# Nanobody variants against a cyclic nucleotide-binding domain-containing protein

Target, cyclic nucleotide-binding domain-containing protein: MKSGNFIELTFVVKGELQVEFINVEHVSRIMYVDDKPFIGMLGQAYTRQLTETSMQELTECINLENN

Starting nanobody, numbered sequentially along the chain: QVQLQESGGGLVQPGSSLRLSCAASGFKSDYAWYHWVRQAPGKGPEWVSIIFANGKYKNYATSVKGRFSISRDNPSKTLYLQMNSLRPEDSAVYYCARSKEIRIKGGHYTGAIDYRGQGTQVTVSS

A model of the two together, with the target as the first chain:
């Protein structure tokens, strides 16, 4: 779910689901590790695992427009 | 040997459809992002569409949403771009590309393309 610049994402932490609102402008990368989806945040080296559904929602809200 | 090869471009009239193909070979993992990027003369490259290799997680540039459709046939590892209702401003060399990650700044794709094909020309003119 998205509201303004924020999107509701579900993370996988030690096998449990955790829901957070994330500012899309702070997401710096999207990648796969061991066939699982992960995101990285601006200014942080570590990454966090998302559910597949949350990765789909995030991908759809990232802007592909170029200038 | 890693290769991407585009095909299916041509000269068409406005309102026509074209289907571009991109044959991918030599990759050991299917866990990657595939892109269509286009470049018109005198312009910088423009992302058109992305798809994850398993056929999920699709997105499109605003200028092509509702007209273009990206897909991938996983058994043949062929990437497609179905382009409907073509306009003169869609004229460009179209490239397929692959990356292991999507890099983002300020909510926009900035790209980290590992491999790119040689391109196929699409010209939309009356």
């Amino acid at each position: 779910m998205k509201s303004g610049n924020f999107i509701e994402l579900t993370f996988v932490v030690k096998g449990e689901l955790q829901v957070e609102f994330i500012n899309v402008e702070h997401v710096s990368r999207i990648m796969y590790v061991d066939d699982k989806p992960f995101i990285g945040m601006l200014g942080q080296a570590y990454t966090r695992q998302l559910t597949e559904t949350s990765m789909q929602e995030l991908t759809e809200c990232i802007n592909l427009e170029n200038n | 040997q890693v290769q991407l090869q585009e095909s299916g471009g041509g000269l068409v009239q406005p309102g026509s459809s074209l289907r571009l193909s991109c044959a991918a070979s030599g990759f050991k993992s299917d866990y990657a992002w595939y892109h269509w990027v286009r470049q018109a003369p005198g312009k910088g490259p423009e992302w058109v569409s992305i798809i994850f290799a398993n056929g999920k997680y699709k997105n499109y540039a605003t200028s092509v949403k509702g007209r273009f459709s990206i897909s991938r046939d996983n058994p043949s590892k062929t990437l497609y771009l179905q382009m409907n209702s073509l306009r003169p401003e869609d004229s460009a060399v179209y490239y397929c590309a692959r990356s292991k990650e999507i890099r983002i700044k300020g909510g926009h794709y900035t790209g980290a393309i590992d491999y790119r094909g040689q391109g196929t020309q699409v010209t939309v003119s009356s």

All structures and binding outcomes here are computed predictions, not measurements.

## 1. N59H

The swap is in CDR2 of the starting nanobody, which has no reliable pose and so no assignable contacts. Carrying N59H, the nanobody is predicted to bind more weakly. The variant cannot be placed reliably either, leaving the cause open, and the start remains the incumbent.

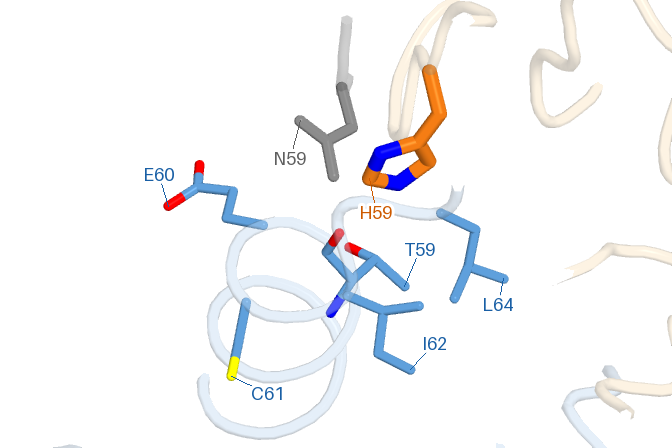
N59H near target T59, E60, I62 and L64, with the old side chain gray, the new one orange and target residues blue. In every panel, a dashed line is a polar contact in that particular model; the text follows the consensus of the predictions, so the two can differ.

## 2. Y57F

This swap removes a hydroxyl from CDR2. Here Y57F lowers predicted binding. The pose stays uncertain, so no particular lost bond can be blamed.

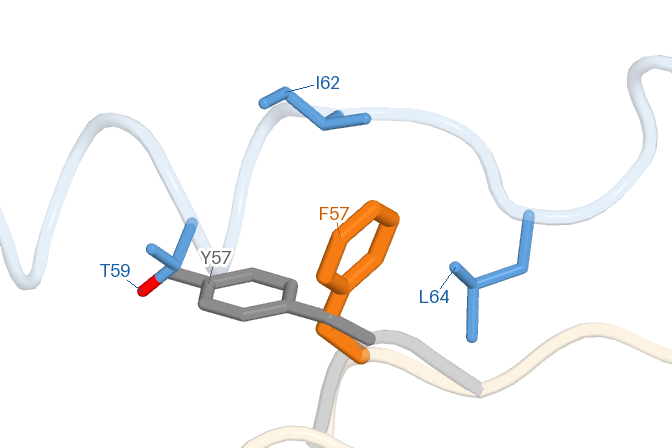
Y57F near target T59, I62 and L64, with the old binder overlaid on the new pose.

## 3. G107L and Y109Q

In CDR3, a glycine becomes leucine and an aromatic ring gives way to an amide. Predicted annotation for the pair: affinity-reducing. There is no trustworthy pose, and the two effects cannot be separated.

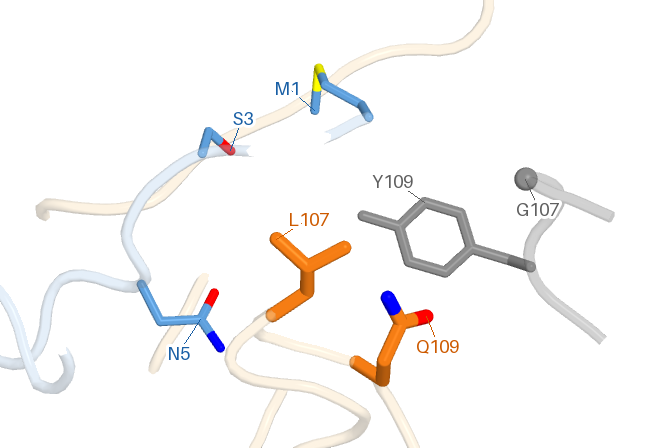
G107L and Y109Q near target M1, S3 and N5, with the old binder overlaid on the new pose.

## 4. H108S

A CDR3 histidine shrinks to serine. Against the incumbent, the variant's computed binding is judged equivalent. Its placement is unresolved, and the swap is not kept.

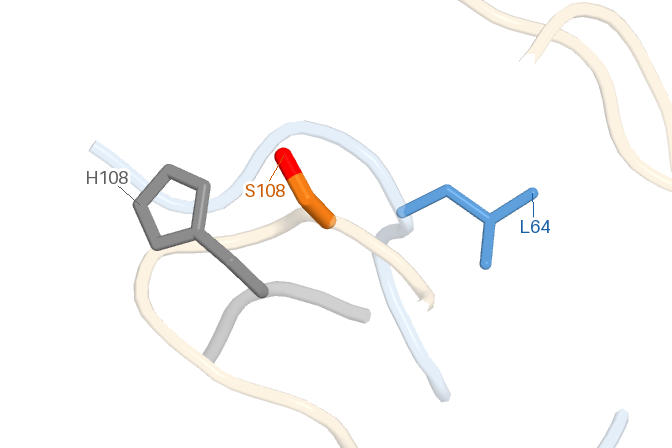
H108S near target L64, with the old binder overlaid on the new pose.

## 5. G107K

A long, positive side chain replaces a CDR3 glycine. For mutant G107K, modelled target binding is diminished. The loop may need glycine's flexibility or small size, though no dependable structure confirms this.

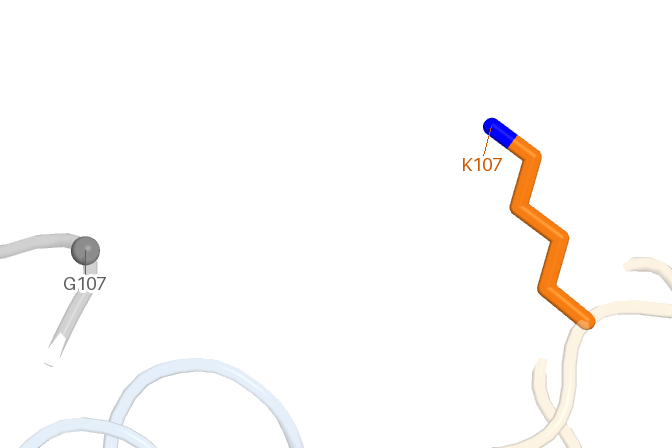
G107K, with the old binder overlaid on the new pose and no target residue close enough to draw.

## 6. G106Y

The neighbouring CDR3 glycine becomes tyrosine. Variant versus incumbent: they are predicted to bind about the same. Bulk seems tolerated here, though the pose remains doubtful, and G106 stays.

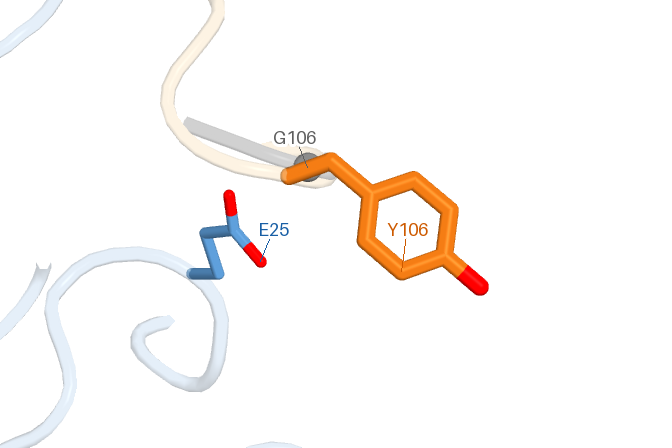
G106Y near target E25.

## 7. G106Y and Y109T

G106Y returns alongside a second CDR3 swap, Y109T. Carrying both, the nanobody is expected to be a weaker binder than the incumbent. Contacts cannot be assigned, but G106Y alone is neutral, which points to the loss of Y109.

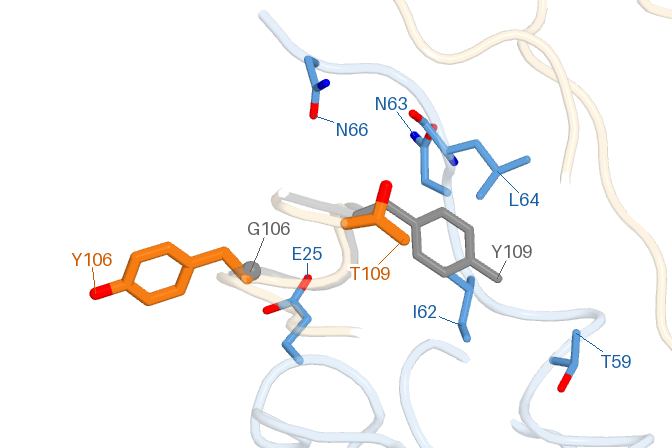
G106Y and Y109T near target E25, T59, I62, N63 and L64.

## 8. I104V and Y109R

One CDR3 swap trims a methyl group and the other adds a positive charge. Here the pair lowers computed binding. With no settled pose, the cost cannot be traced to either.

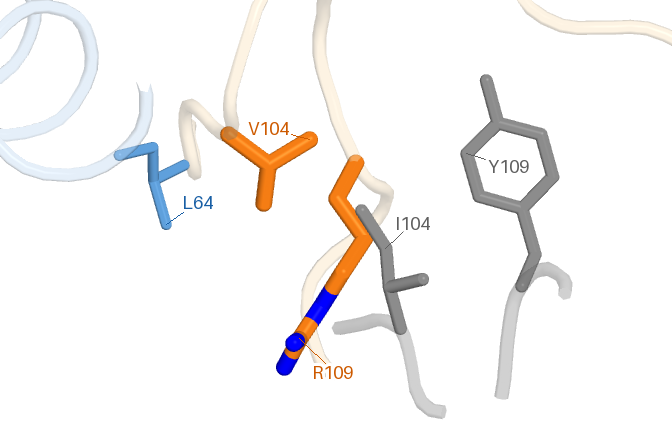
I104V and Y109R near target L64, with the old binder overlaid on the new pose.

## 9. E101F

An acidic CDR3 residue becomes aromatic. Predicted annotation for E101F: affinity-reducing. The model is too uncertain to distinguish lost charge from added bulk.

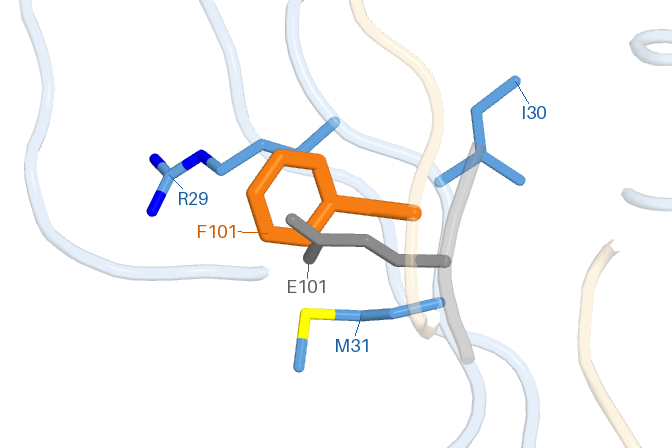
E101F near target R29, I30 and M31.

## 10. F52L and Y109I

Aliphatic side chains replace rings in CDR2 and CDR3. Against the incumbent, modelled binding is judged equivalent, so neither is kept. Contacts are now readable: binder L52 rests on target Y32, and binder I109 on target L64. The swaps may both be neutral or may cancel.

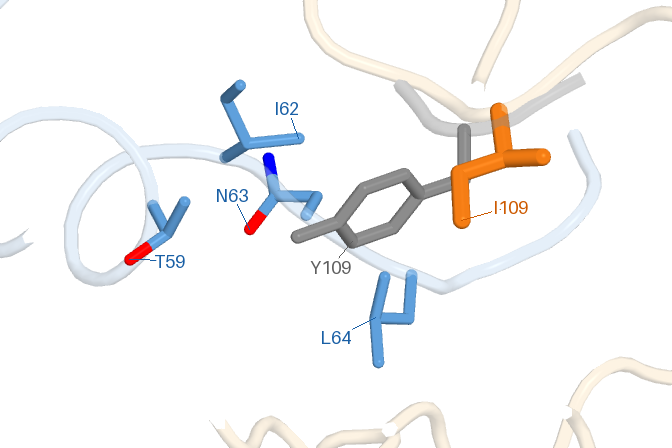
Y109I near target T59, I62, N63 and L64.

## 11. Y57R and I102L

CDR2 gains an arginine and CDR3 a leucine, replacing residues with no established partners. For this double mutant, predicted target binding is greatly enhanced, and it becomes the incumbent.

Binder R57 lies against Q56 and E60 of a target helix, forming a salt bridge with E60. Binder L102 touches I30 of a target strand, and their backbones share a hydrogen bond. Anchoring two loops plausibly settles the pose, though this variant cannot divide the credit.

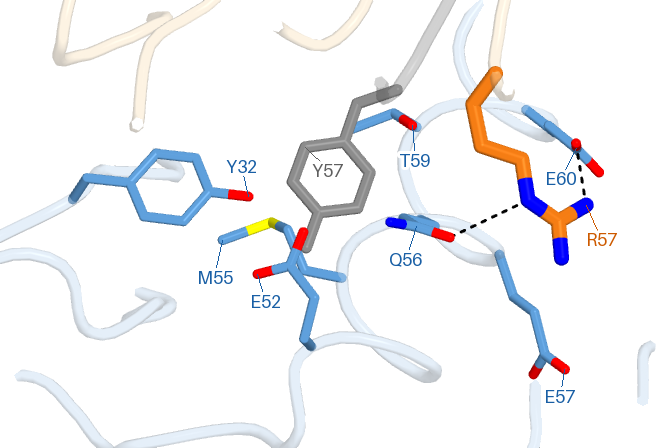
Y57R near target Y32, M55, Q56, T59 and E60.

## 12. W33F

In CDR1, W33 spans target strand residues I30, M31 and Y32 and helix residues M55 and T59. Variant versus incumbent: W33F is predicted to bind far more weakly.

Phenylalanine keeps only target I30 and Y32. Binder F52 loses target Y32 and Q56, and the R57 salt bridge breaks, although binder W47 gains target N66. Tryptophan's larger ring system seems necessary to reach strand and helix together.

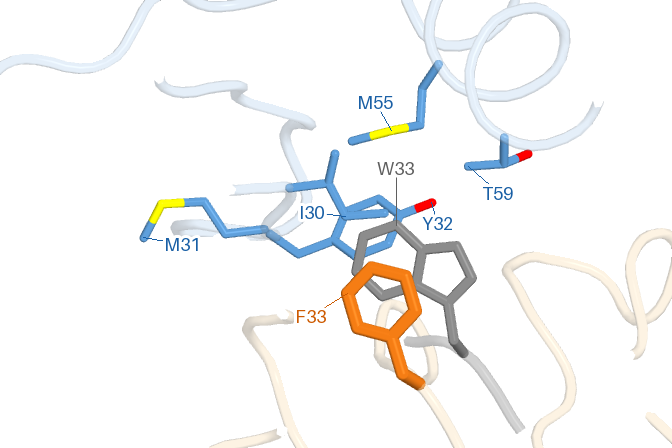
W33F near target I30, M31, Y32, M55 and T59.

## 13. R57H

R57 in CDR2 touches target Q56 and pairs with target E60. Carrying R57H, the nanobody is expected to be a much weaker binder.

Histidine hydrogen-bonds to target Y32, E52 and Q56 and touches M55, but the salt bridge is gone. Binder N59 gains a bond to the target T59 backbone, while binder S29, W33 and F52 lose target D35, M55 and Q56, respectively. The new bonds apparently cannot replace the charge pair.

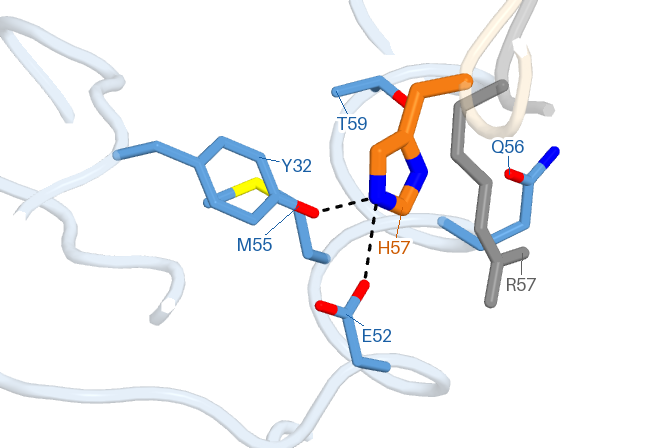
R57H near target Y32, E52, M55 and Q56, with the old binder overlaid on the new pose.

## 14. R57Y

The starting tyrosine replaces the arginine paired with target E60. Here R57Y sharply lowers predicted binding. The pose becomes unreliable again, so binder L102 alone does not secure it. As with histidine, the likely deficit is a long, positive side chain.

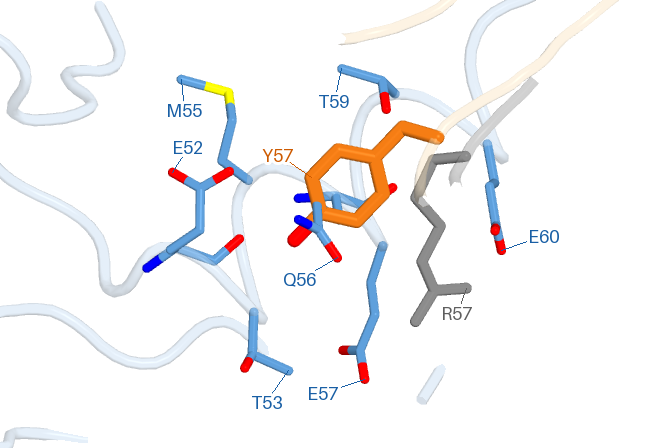
R57Y near target M55, Q56, T59 and E60, with the variant overlaid on the earlier pose.

## 15. F52L

F52 in CDR2 contacts target Y32, M55, Q56 and T59. Predicted annotation for F52L: strongly affinity-enhancing. The variant becomes the incumbent.

Leucine touches only target Y32 and Q56, so contacts alone do not explain the gain. A smaller side chain may fit more easily against the helix. In variant 10, Y109I or the different background may mask this benefit.

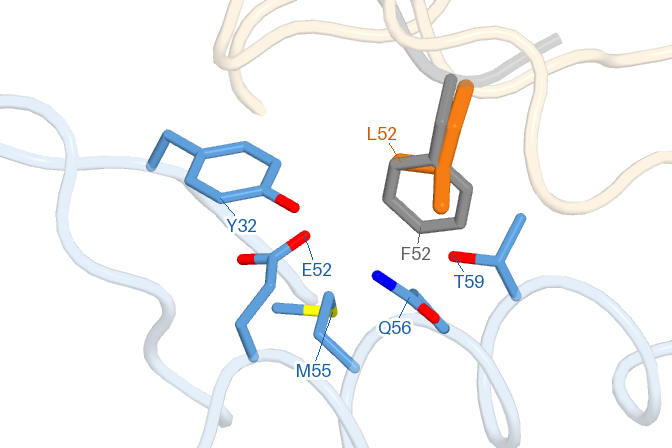
F52L near target Y32, M55, Q56 and T59.

## 16. Y31N and A32G

In CDR1, Y31 leans on target Y32 and D35, while A32 just grazes target Y32. Against the incumbent, the variant's computed binding is judged equivalent, and it is set aside.

Binder N31 keeps both partners and adds a hydrogen bond to target D35, while binder G32 stays marginal. Binder K100 loses its salt bridge to that aspartate, so gain and loss may balance.

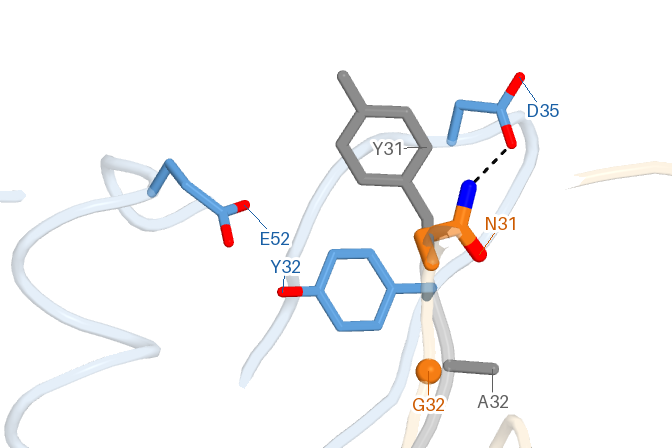
Y31N and A32G near target Y32, D35 and E52.

## 17. L102I

L102 in CDR3 meets target I30 through packing and a backbone hydrogen bond. For mutant L102I, modelled target binding is greatly diminished.

Isoleucine preserves both interactions, but binder G107 loses its backbone bond to target N63. Branching next to the backbone may reshape CDR3 and disturb a contact farther along the loop.

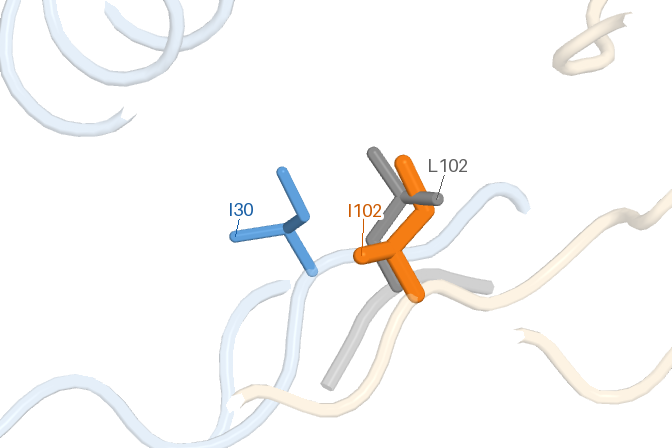
L102I beside target I30.

## 18. A32G and L52V

A32 in CDR1 only brushes target Y32, and L52 in CDR2 sits against target Y32 and Q56. Variant versus incumbent: the variant is predicted to bind tighter, and both swaps carry forward.

Binder V52 contacts target Q56 and T59, while binder G32 remains peripheral. Binder K100 again loses its salt bridge to target D35. Compact valine may suit the helix surface, but neither swap is tested alone.

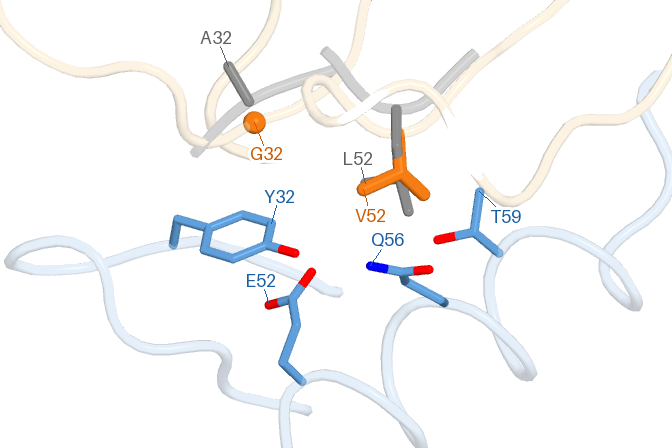
A32G and L52V near target Y32, E52, Q56 and T59.

## 19. Y31F and Y109R

Y31 in CDR1 touches target Y32 and D35. Y109 in CDR3 lies along target I62, N63 and L64, hydrogen-bonding to the backbones of target T59 and N63. Carrying both swaps, the nanobody is expected to bind more weakly, and the incumbent stands.

Binder F31 keeps its partners, whereas R109 touches only target N67. Binder I50 and N59 lose target L64, and binder I104 loses target V27. New framework contacts with target N63 and E65 apparently do not compensate. The contacts suggest Y109R as the cause without isolating it.

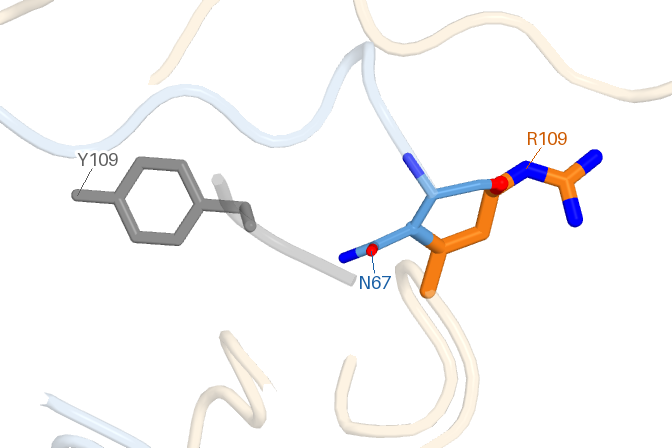
Y109R near target N67, with the old binder overlaid on the new pose.

## What the predictions favor

The best design is variant 18, which carries A32G, F52V, Y57R and I102L relative to the start. It has a confident modelled interface and far better predicted binding.

Final nanobody: QVQLQESGGGLVQPGSSLRLSCAASGFKSDYGWYHWVRQAPGKGPEWVSIIVANGKRKNYATSVKGRFSISRDNPSKTLYLQMNSLRPEDSAVYYCARSKELRIKGGHYTGAIDYRGQGTQVTVSS

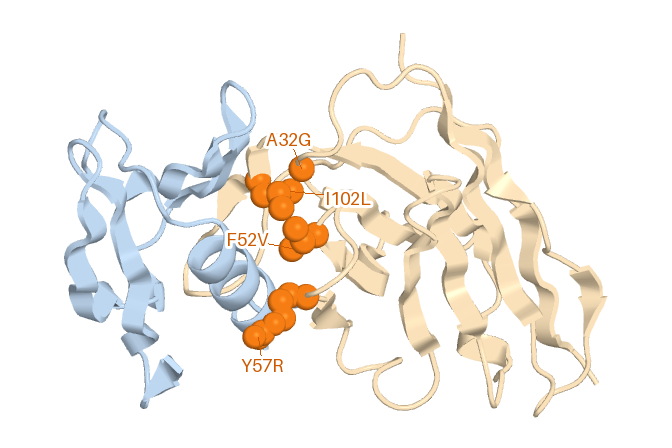
The final complex, with the target pale blue, the binder pale orange and side chains that differ from the start as orange spheres.

At the target helix, the predictions favor arginine at binder position 57, reaching target E60, and a compact aliphatic residue at binder position 52. Tryptophan at binder position 33 links that helix to the neighbouring strand.

Along the strand, they favor leucine at binder position 102, in a CDR3 whose K100, L102 and I104 backbones pair with target Y32, I30 and S28. At the target loop around N63 and L64, they favor glycine at binder position 107 and probably tyrosine at 109, although the latter is only changed in combination.

The binder swaps to avoid are a smaller ring at 33, histidine or an uncharged aromatic at 57, phenylalanine at 52 or 101, isoleucine at 102 and bulk at 107. Even a conservative swap can carry a large predicted cost when it disturbs contacts elsewhere in the interface.